Residue replacements in a minibinder against the copper chaperone PCu(A)C

The target was the copper chaperone PCu(A)C from Hyphomicrobiales.

Target sequence: MLSRITALIVLGLVTTASAHELAKGPNGGPLVDVAGRHVEMVAKGTELVLYLTDAVDKPLASAGTKAARAIVQDAGKTTTVALSPVEPNKLVGMLAQPLGVGARIVISATLADGQALQARFTNN

Starting binder sequence: DDDDYIYIKNEDDVLKFYLDNYDELVEFVKKRSDDYSYRRILYLVKEFLEKKGVRMSLKLVKFLVSFFINFLENQ

A model of the two together, with the target as the first chain:
Amino acid sequence: MLSRITALIVLGLVTTASAHELAKGPNGGPLVDVAGRHVEMVAKGTELVLYLTDAVDKPLASAGTKAARAIVQDAGKTTTVALSPVEPNKLVGMLAQPLGVGARIVISATLADGQALQARFTNN
Amino acid sequence: DDDDYIYIKNEDDVLKFYLDNYDELVEFVKKRSDDYSYRRILYLVKEFLEKKGVRMSLKLVKFLVSFFINFLENQ
């Protein structure tokens, strides 16, 4: 009994220490929670897709999104990738080349309702 | 002295600066404060920019701070 309780306490501490695990979204990419919204990044070849959903995984409309772009830092170079809204809930852009392992990506956009959409990813 | 400053004039260059300096900025902030309130982070980010020899408008500083704070909560 005591060792199981001790193990739960230890597991709790380990779980807290690894609370930064990336969740995967329904399209197989990393998913982040940003102010009650979910943003999933999927990169296939040179195509970069961001999927937008709300806190209960319903699609968030991408139409009317302004100033949408990704800033990509890869292999010591930083580039800006324009993102275009694609209905119902995507922002899509073209990379200069496929993302390398360890590439860092930040997303910045203004949604149609004026709210900022800001996300950070690391490509694994 | 003004000749030695790097001027950042738009949001995309702010985000480039953020990516280029993120690890150093996080370390700078964590060494100096456990308080992640907007006012404290604004002060520390201004201090960091001065140390890096970087100037940008107050609007862009606030943009950087707002972006940076969103991700500090996940550390």

All structures and changes in binding were predicted computationally, and none was measured in the laboratory.

The first mutant was Y18E/F63G. Binder Tyr18, in helix 1, lay against target Val106 and Arg120, while Phe63, in helix 3, grazed target Arg69, Ser108 and Gln118. For this pair, predicted binding was far lower, and the starting design remained the parent. No reliable pose emerged. A charge beside nonpolar Val106 or a helix-weakening glycine could each have been responsible.

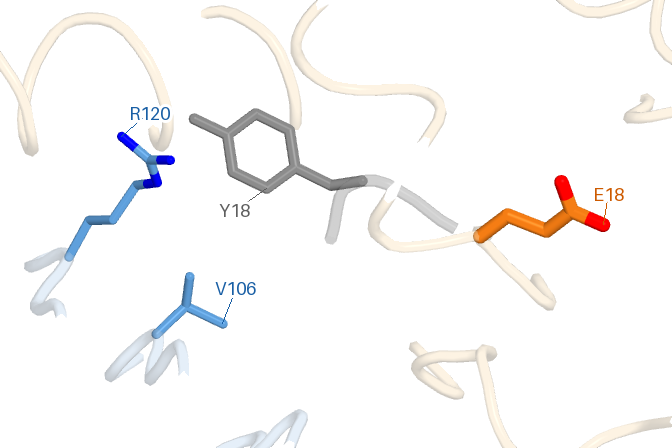
Y18E laid onto the parent's pose near target Val106 and Arg120, with the old side chain gray, the new one orange and target residues blue. Here and below, any dashes link polar atoms that lie close in one sampled model; some don't hold up in repeat predictions, and the text doesn't count them.

L19M/F71W changed Leu19 in helix 1, which touched target Ile71, Gln73 and Val106, and Phe71 in helix 3, which touched target Gln118, Ala119 and Arg120. This mutant performed worse than the parent in the prediction. Met19 added target Arg104 to its contacts, but Trp71 only brushed Arg120, and binder Tyr18 left Val106. The larger ring may have fitted poorly, although its effect was not isolated.

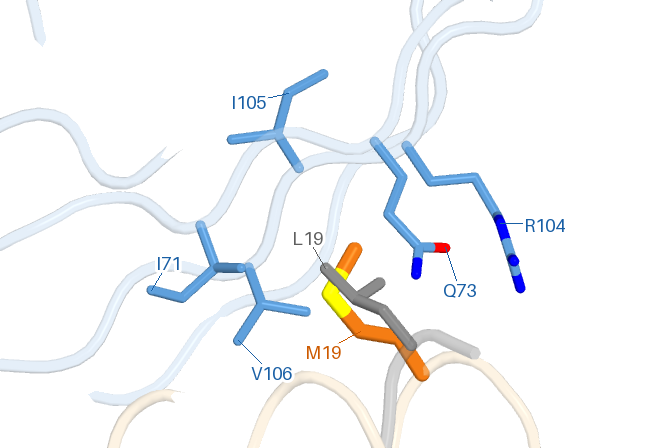
L19M with target Ile71, Gln73, Arg104 and Val106.

Y22Q/F71W paired the same tryptophan with a replacement of Tyr22, a helix 1 residue resting on target Arg120. With both in place, the binder was predicted to underperform the parent. Gln22 hydrogen-bonded to Arg120, and Trp71 touched only that residue. Binder Tyr18 lost target Val106, and binder Asn70 lost its hydrogen bond to target Gln118, again suggesting that tryptophan disturbed its neighbors.

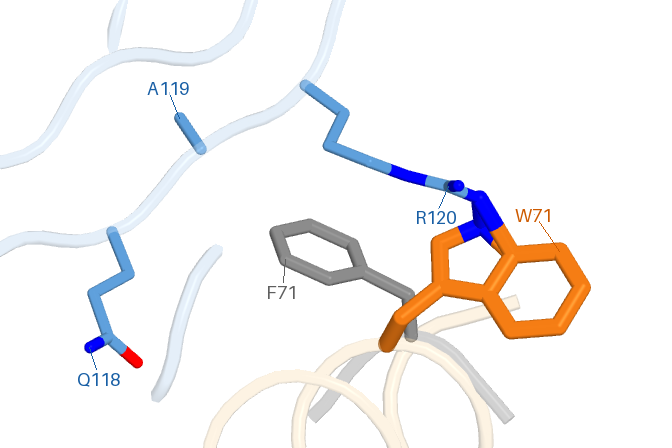
F71W with target Gln118, Ala119 and Arg120.

D23W/F67L replaced Asp23 in helix 1, salt-bridged to target Arg104, and Phe67 in helix 3, which covered target Val106 and Gln118. Modelling suggested poorer binding. Trp23 found no stable partner and Leu67 reached only Gln118, although binder Leu15 gained target Ser108. Losing either the charge pair or the cover over Val106 could explain the decline.

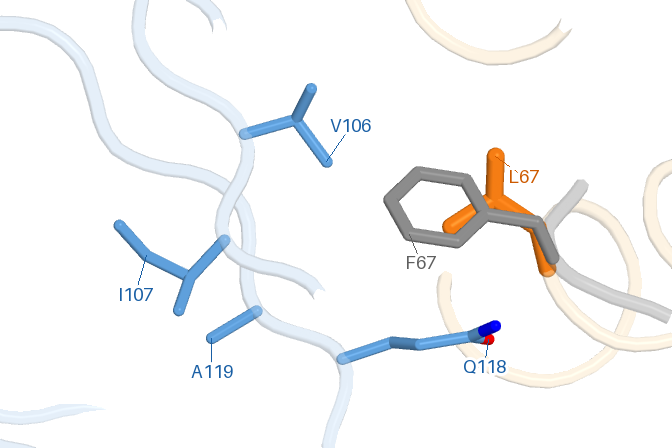
F67L with target Val106, Ile107, Gln118 and Ala119.

Y18F/D20N removed the hydroxyl from the ring lying on target Val106 and Arg120, and neutralized Asp20 in helix 1, which hydrogen-bonded to target Gln73. Relative to the parent, computed affinity was lowered. Asn20 bonded to target Gln73 and Thr78, but Phe18 only skimmed Val106, which binder Leu15 also lost. Looser packing around that valine was a plausible cause.

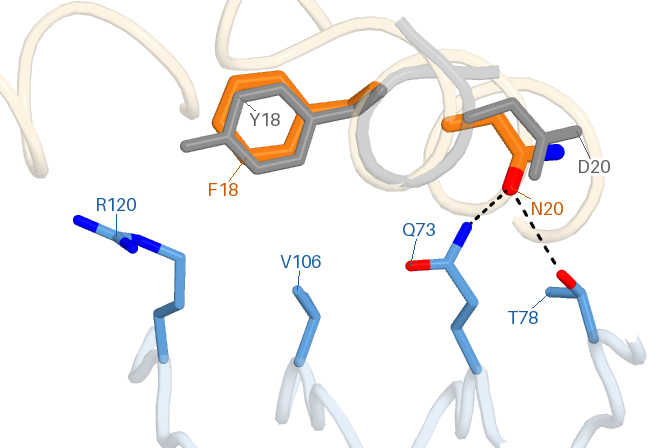
Y18F and D20N with target Gln73, Thr78, Val106 and Arg120.

L19A shortened the leucine seated on target Ile71, Gln73 and Val106. For this replacement, predicted binding was lower. The binder could not be placed with confidence, and alanine was probably too small to cover this largely nonpolar patch.

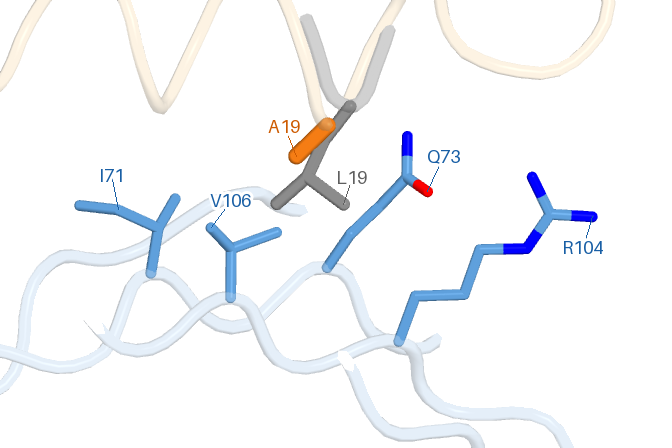
L19A with target Ile71, Gln73, Arg104 and Val106.

E11L replaced Glu11 in helix 1, which formed a salt bridge with target Arg69. Against the target, the modelled mutant performed worse than the parent. Leu11 made marginal contact with target Arg69 and Ser108, and binder Asn70 lost its bond to target Gln118. The site appeared to favor an opposite charge over a nonpolar group.

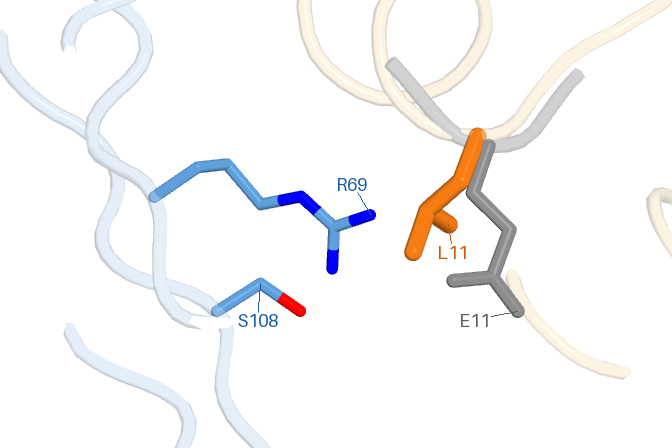
E11L with target Arg69 and Ser108.

L19I exchanged the leucine over target Ile71, Gln73 and Val106 for its isomer. With isoleucine in place, the binder was predicted to roughly match the parent, which was kept. Ile19 retained those contacts and added target Arg104 and Ile105. Binder Asp20 gained a hydrogen bond to target Thr78, while binder Asp12 left target Ile71. Similar nonpolar bulk apparently sufficed, and the extra contacts brought no clear benefit.

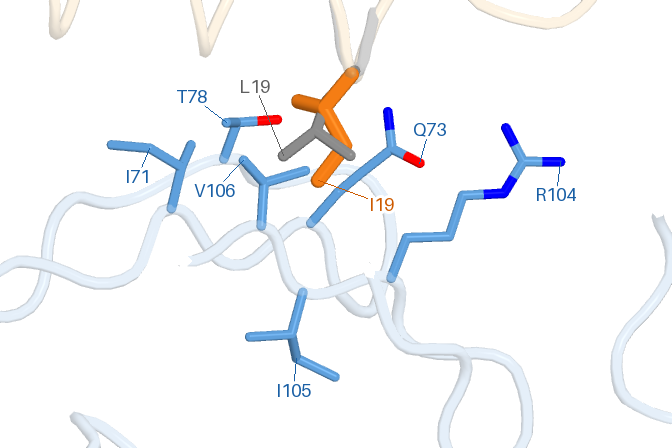
L19I, with the parent laid onto the new pose, near target Ile71, Gln73, Arg104, Ile105 and Val106.

D12F replaced Asp12 in helix 1, which was salt-bridged to target Arg69 and touched target Ile71. The calculation suggested far poorer binding. It gave no dependable pose, but a bulky, uncharged ring would presumably be a poor substitute for an acid paired with arginine.

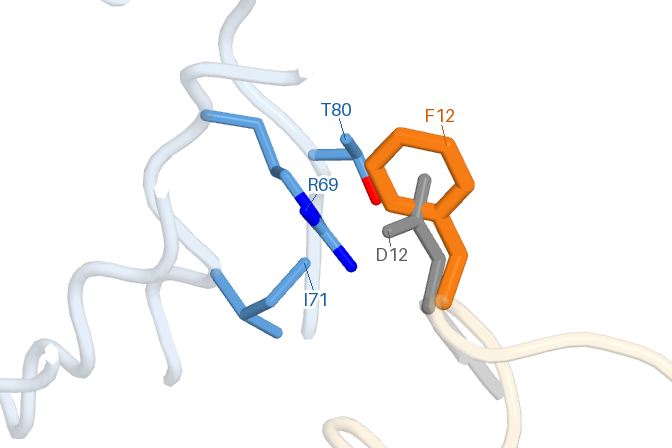
D12F laid onto the parent's pose near target Arg69, Ile71 and Thr80.

Y18W enlarged the ring that lay on target Val106 and Arg120. Expected affinity was lowered relative to the parent. Trp18 met both residues only lightly. Binder Tyr22 gained contact with target Arg104 as binder Asp23 lost its salt bridge there, and binder Asn70 moved its hydrogen bond to the backbone of target Gln118. The indole may have been too large to seat closely.

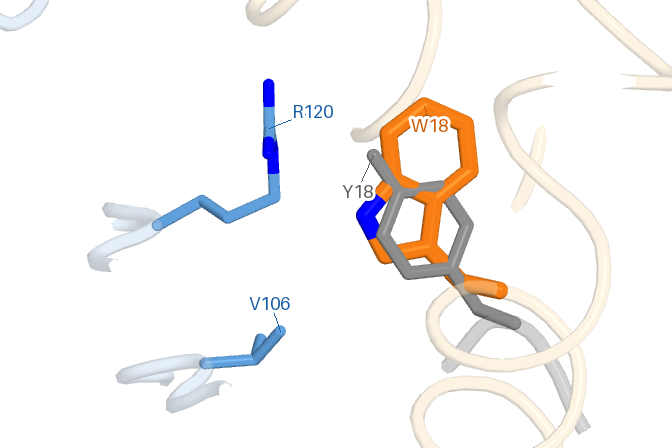
Y18W with target Val106 and Arg120.

D20R reversed the charge of the aspartate bonded to target Gln73. For this replacement, predicted binding was about steady, and the parent was retained. Arg20 only grazed Gln73, so the hydrogen bond probably contributed little.

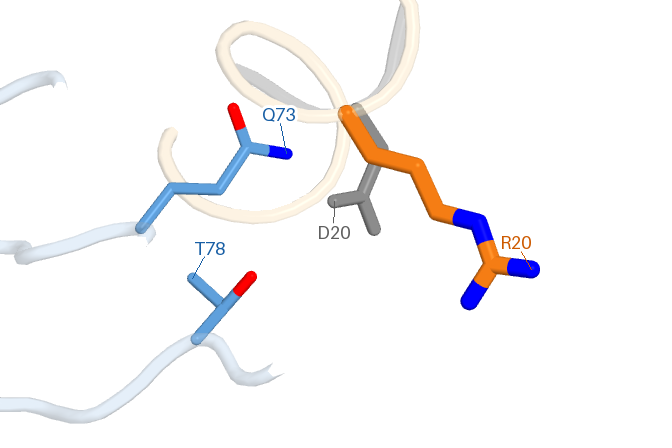
D20R with target Gln73 and Thr78.

L19Y/F71L enlarged the residue over target Ile71, Gln73 and Val106, and shrank the one over target Gln118, Ala119 and Arg120. The mutant was predicted to perform far worse than the parent. No trustworthy pose was obtained. Tyrosine may have crowded the target's strands, but the two replacements could not be separated.

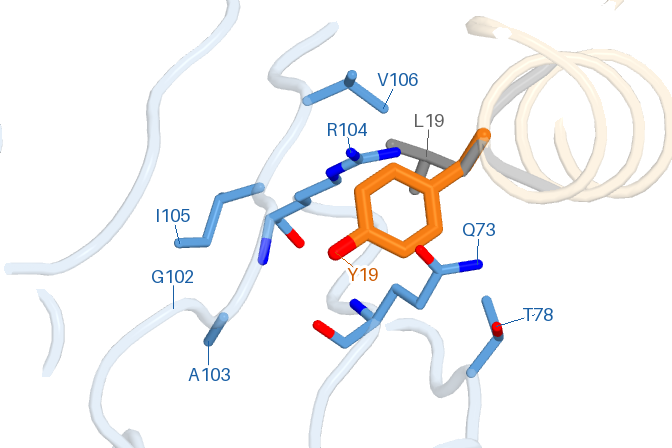
L19Y laid onto the parent's pose near target Gln73, Thr78, Arg104 and Val106.

V26D placed an acid in helix 1 where Val26 had no lasting target contact. With it, the binder outperformed the parent in the prediction and became the new parent. Asp26 also lacked a steady partner, but the pose shifted. Binder Tyr18 gained a hydrogen bond to target Arg120, binder Tyr22 reached target Arg104, and binder Asn70 reached target Val34. Any benefit seemed indirect, since no contact of Asp26 explained it.

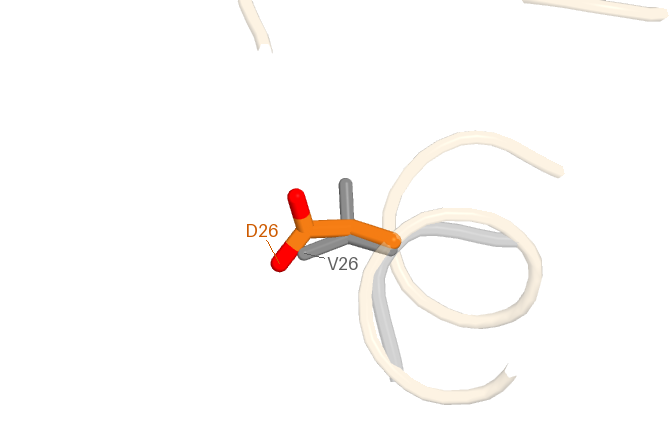
V26D, with the parent laid onto the new pose and no target residue near enough to draw.

Y18F/F71T was built on that background. Binder Tyr18 touched target Val106 and bonded to Arg120, while binder Phe71 now lay against target Ala19, Val34, Ala119 and Arg120. Modelling suggested better binding, and both replacements were carried forward. In another shifted pose, Phe18 lay on Val106 and Arg120. Thr71 touched target Gln118, Ala119 and Arg120 and hydrogen-bonded to the arginine, partly through backbone. Binder Asp26 now formed a salt bridge with Arg120, binder Phe67 and Asn74 reached target Ile107 and Val32 respectively, and binder Asn70 left Val34. A small polar residue may have allowed this network to form, although neither replacement was tested alone.

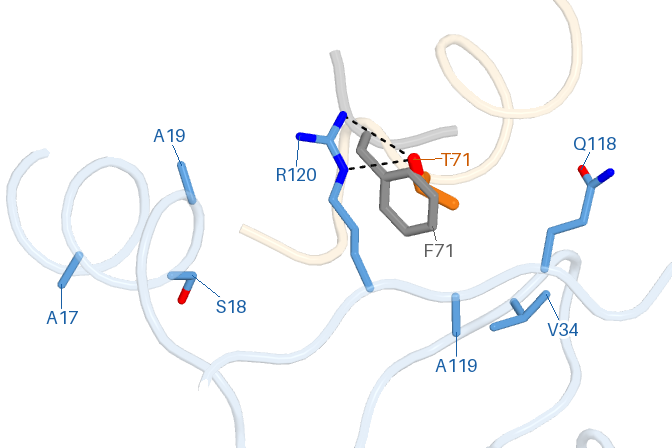
F71T with target Ala19, Val34, Gln118, Ala119 and Arg120.

Y22M/N74Q replaced Tyr22, which rested on target Arg104 and Arg120, and Asn74 in helix 3, which touched target Val32 and Arg120 and bonded to the backbone of target Asp33 and Arg120. Computed affinity was raised, and this mutant became the parent. Met22 kept only Arg104, and binder Phe67 lost target Ile107. Gln74 lay on target Val32 and Ala119 and bonded to the backbone of target Gln118 and Arg120. The longer amide may have suited that strand, though methionine could also have contributed.

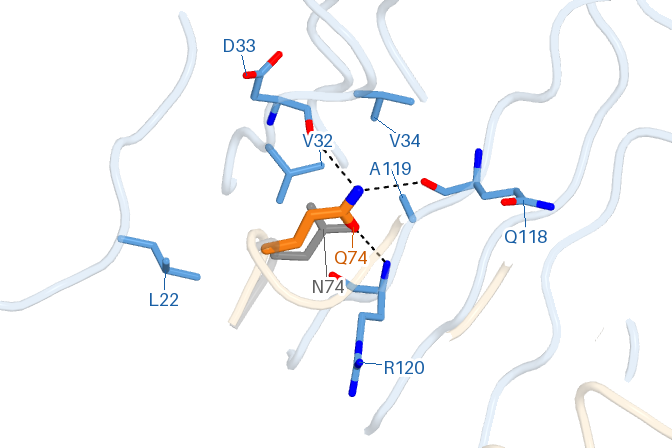
N74Q with target Val32, Asp33, Gln118, Ala119 and Arg120.

M22L/T71F changed the methionine on target Arg104 and restored phenylalanine in place of the threonine bonded to target Arg120. For this pair, predicted binding was far lower. Leu22 only brushed Arg120, and Phe71 touched it without hydrogen bonding. Binder Phe18 and Asp26 both lost Arg120, and binder Asn70 lost its bond to target Gln118. New contacts from binder Ser66 to Gln118 and from binder Phe67 to target Ser108 did not compensate. Disruption of the network around Arg120 was the likely cause.

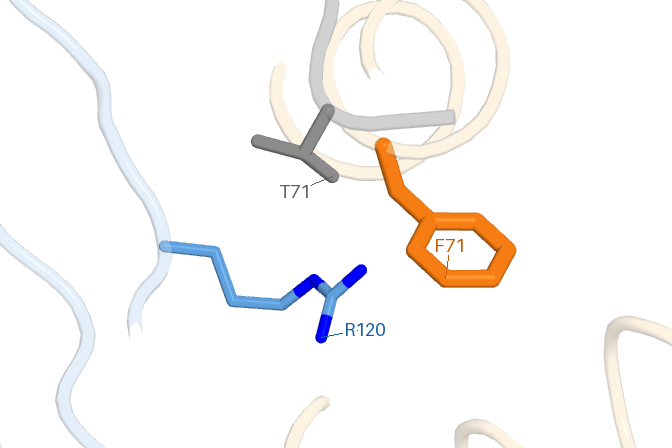
T71F, with the parent laid onto the new pose, near target Arg120.

E11W/F18N replaced the glutamate paired with target Arg69 and the ring covering target Val106 and Arg120. The modelled mutant performed far worse than the parent. Trp11 and Asn18 made only faint contact with those respective partners, and binder Met22 gained Arg120 while binder Gln75 lost it. The missing salt bridge and the missing aromatic packing probably both mattered.

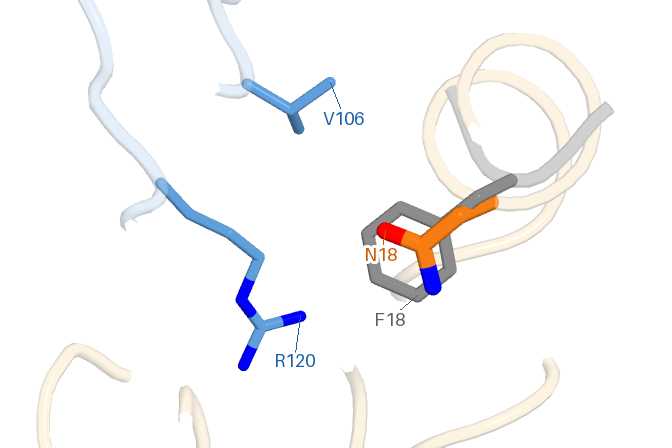
F18N with target Val106 and Arg120.

The best design overall was Y18F/Y22M/V26D/F71T/N74Q. It was predicted to bind far better than the starting design, with a confidently modelled interface.

Final binder sequence: DDDDYIYIKNEDDVLKFFLDNMDELDEFVKKRSDDYSYRRILYLVKEFLEKKGVRMSLKLVKFLVSFFINTLEQQ

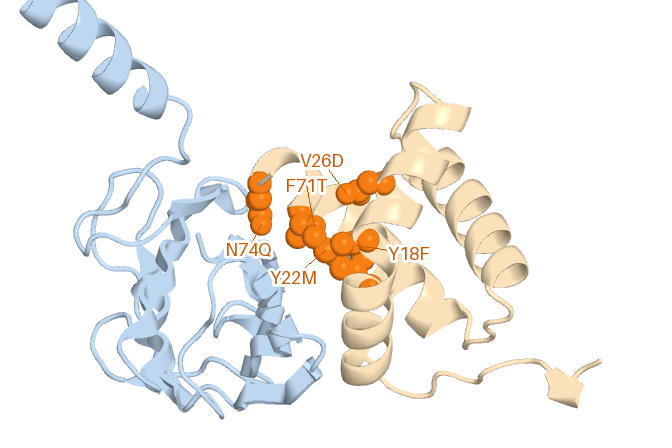
The final complex, with the target pale blue, the binder pale orange and side chains that differ from the start as orange spheres.

The predictions favored a binder that covered the nonpolar strand surface at target Ile71 and Val106 and offered acids to the surrounding arginines. The cover came from binder Leu15, Phe67, phenylalanine or tyrosine at position 18, and leucine or isoleucine at 19. Binder Glu11 and Asp12 paired with target Arg69, Asp23 with target Arg104, and Asp26 with target Arg120, whereas binder position 20 tolerated charge reversal. Along target Gln118 to Arg120, the favored design used the hydrogen-bonding binder residues Asn70, Thr71 and Gln74, the last two introduced alongside Phe18 and Met22 respectively. The predictions argued against removing the acids at binder positions 11 and 12, shrinking 19 to alanine, or placing tryptophan at 18. On the weaker evidence of paired replacements, they also disfavored glutamate or asparagine at 18, tyrosine at 19, tryptophan at 71, and a return to phenylalanine there once the polar network around target Arg120 had formed.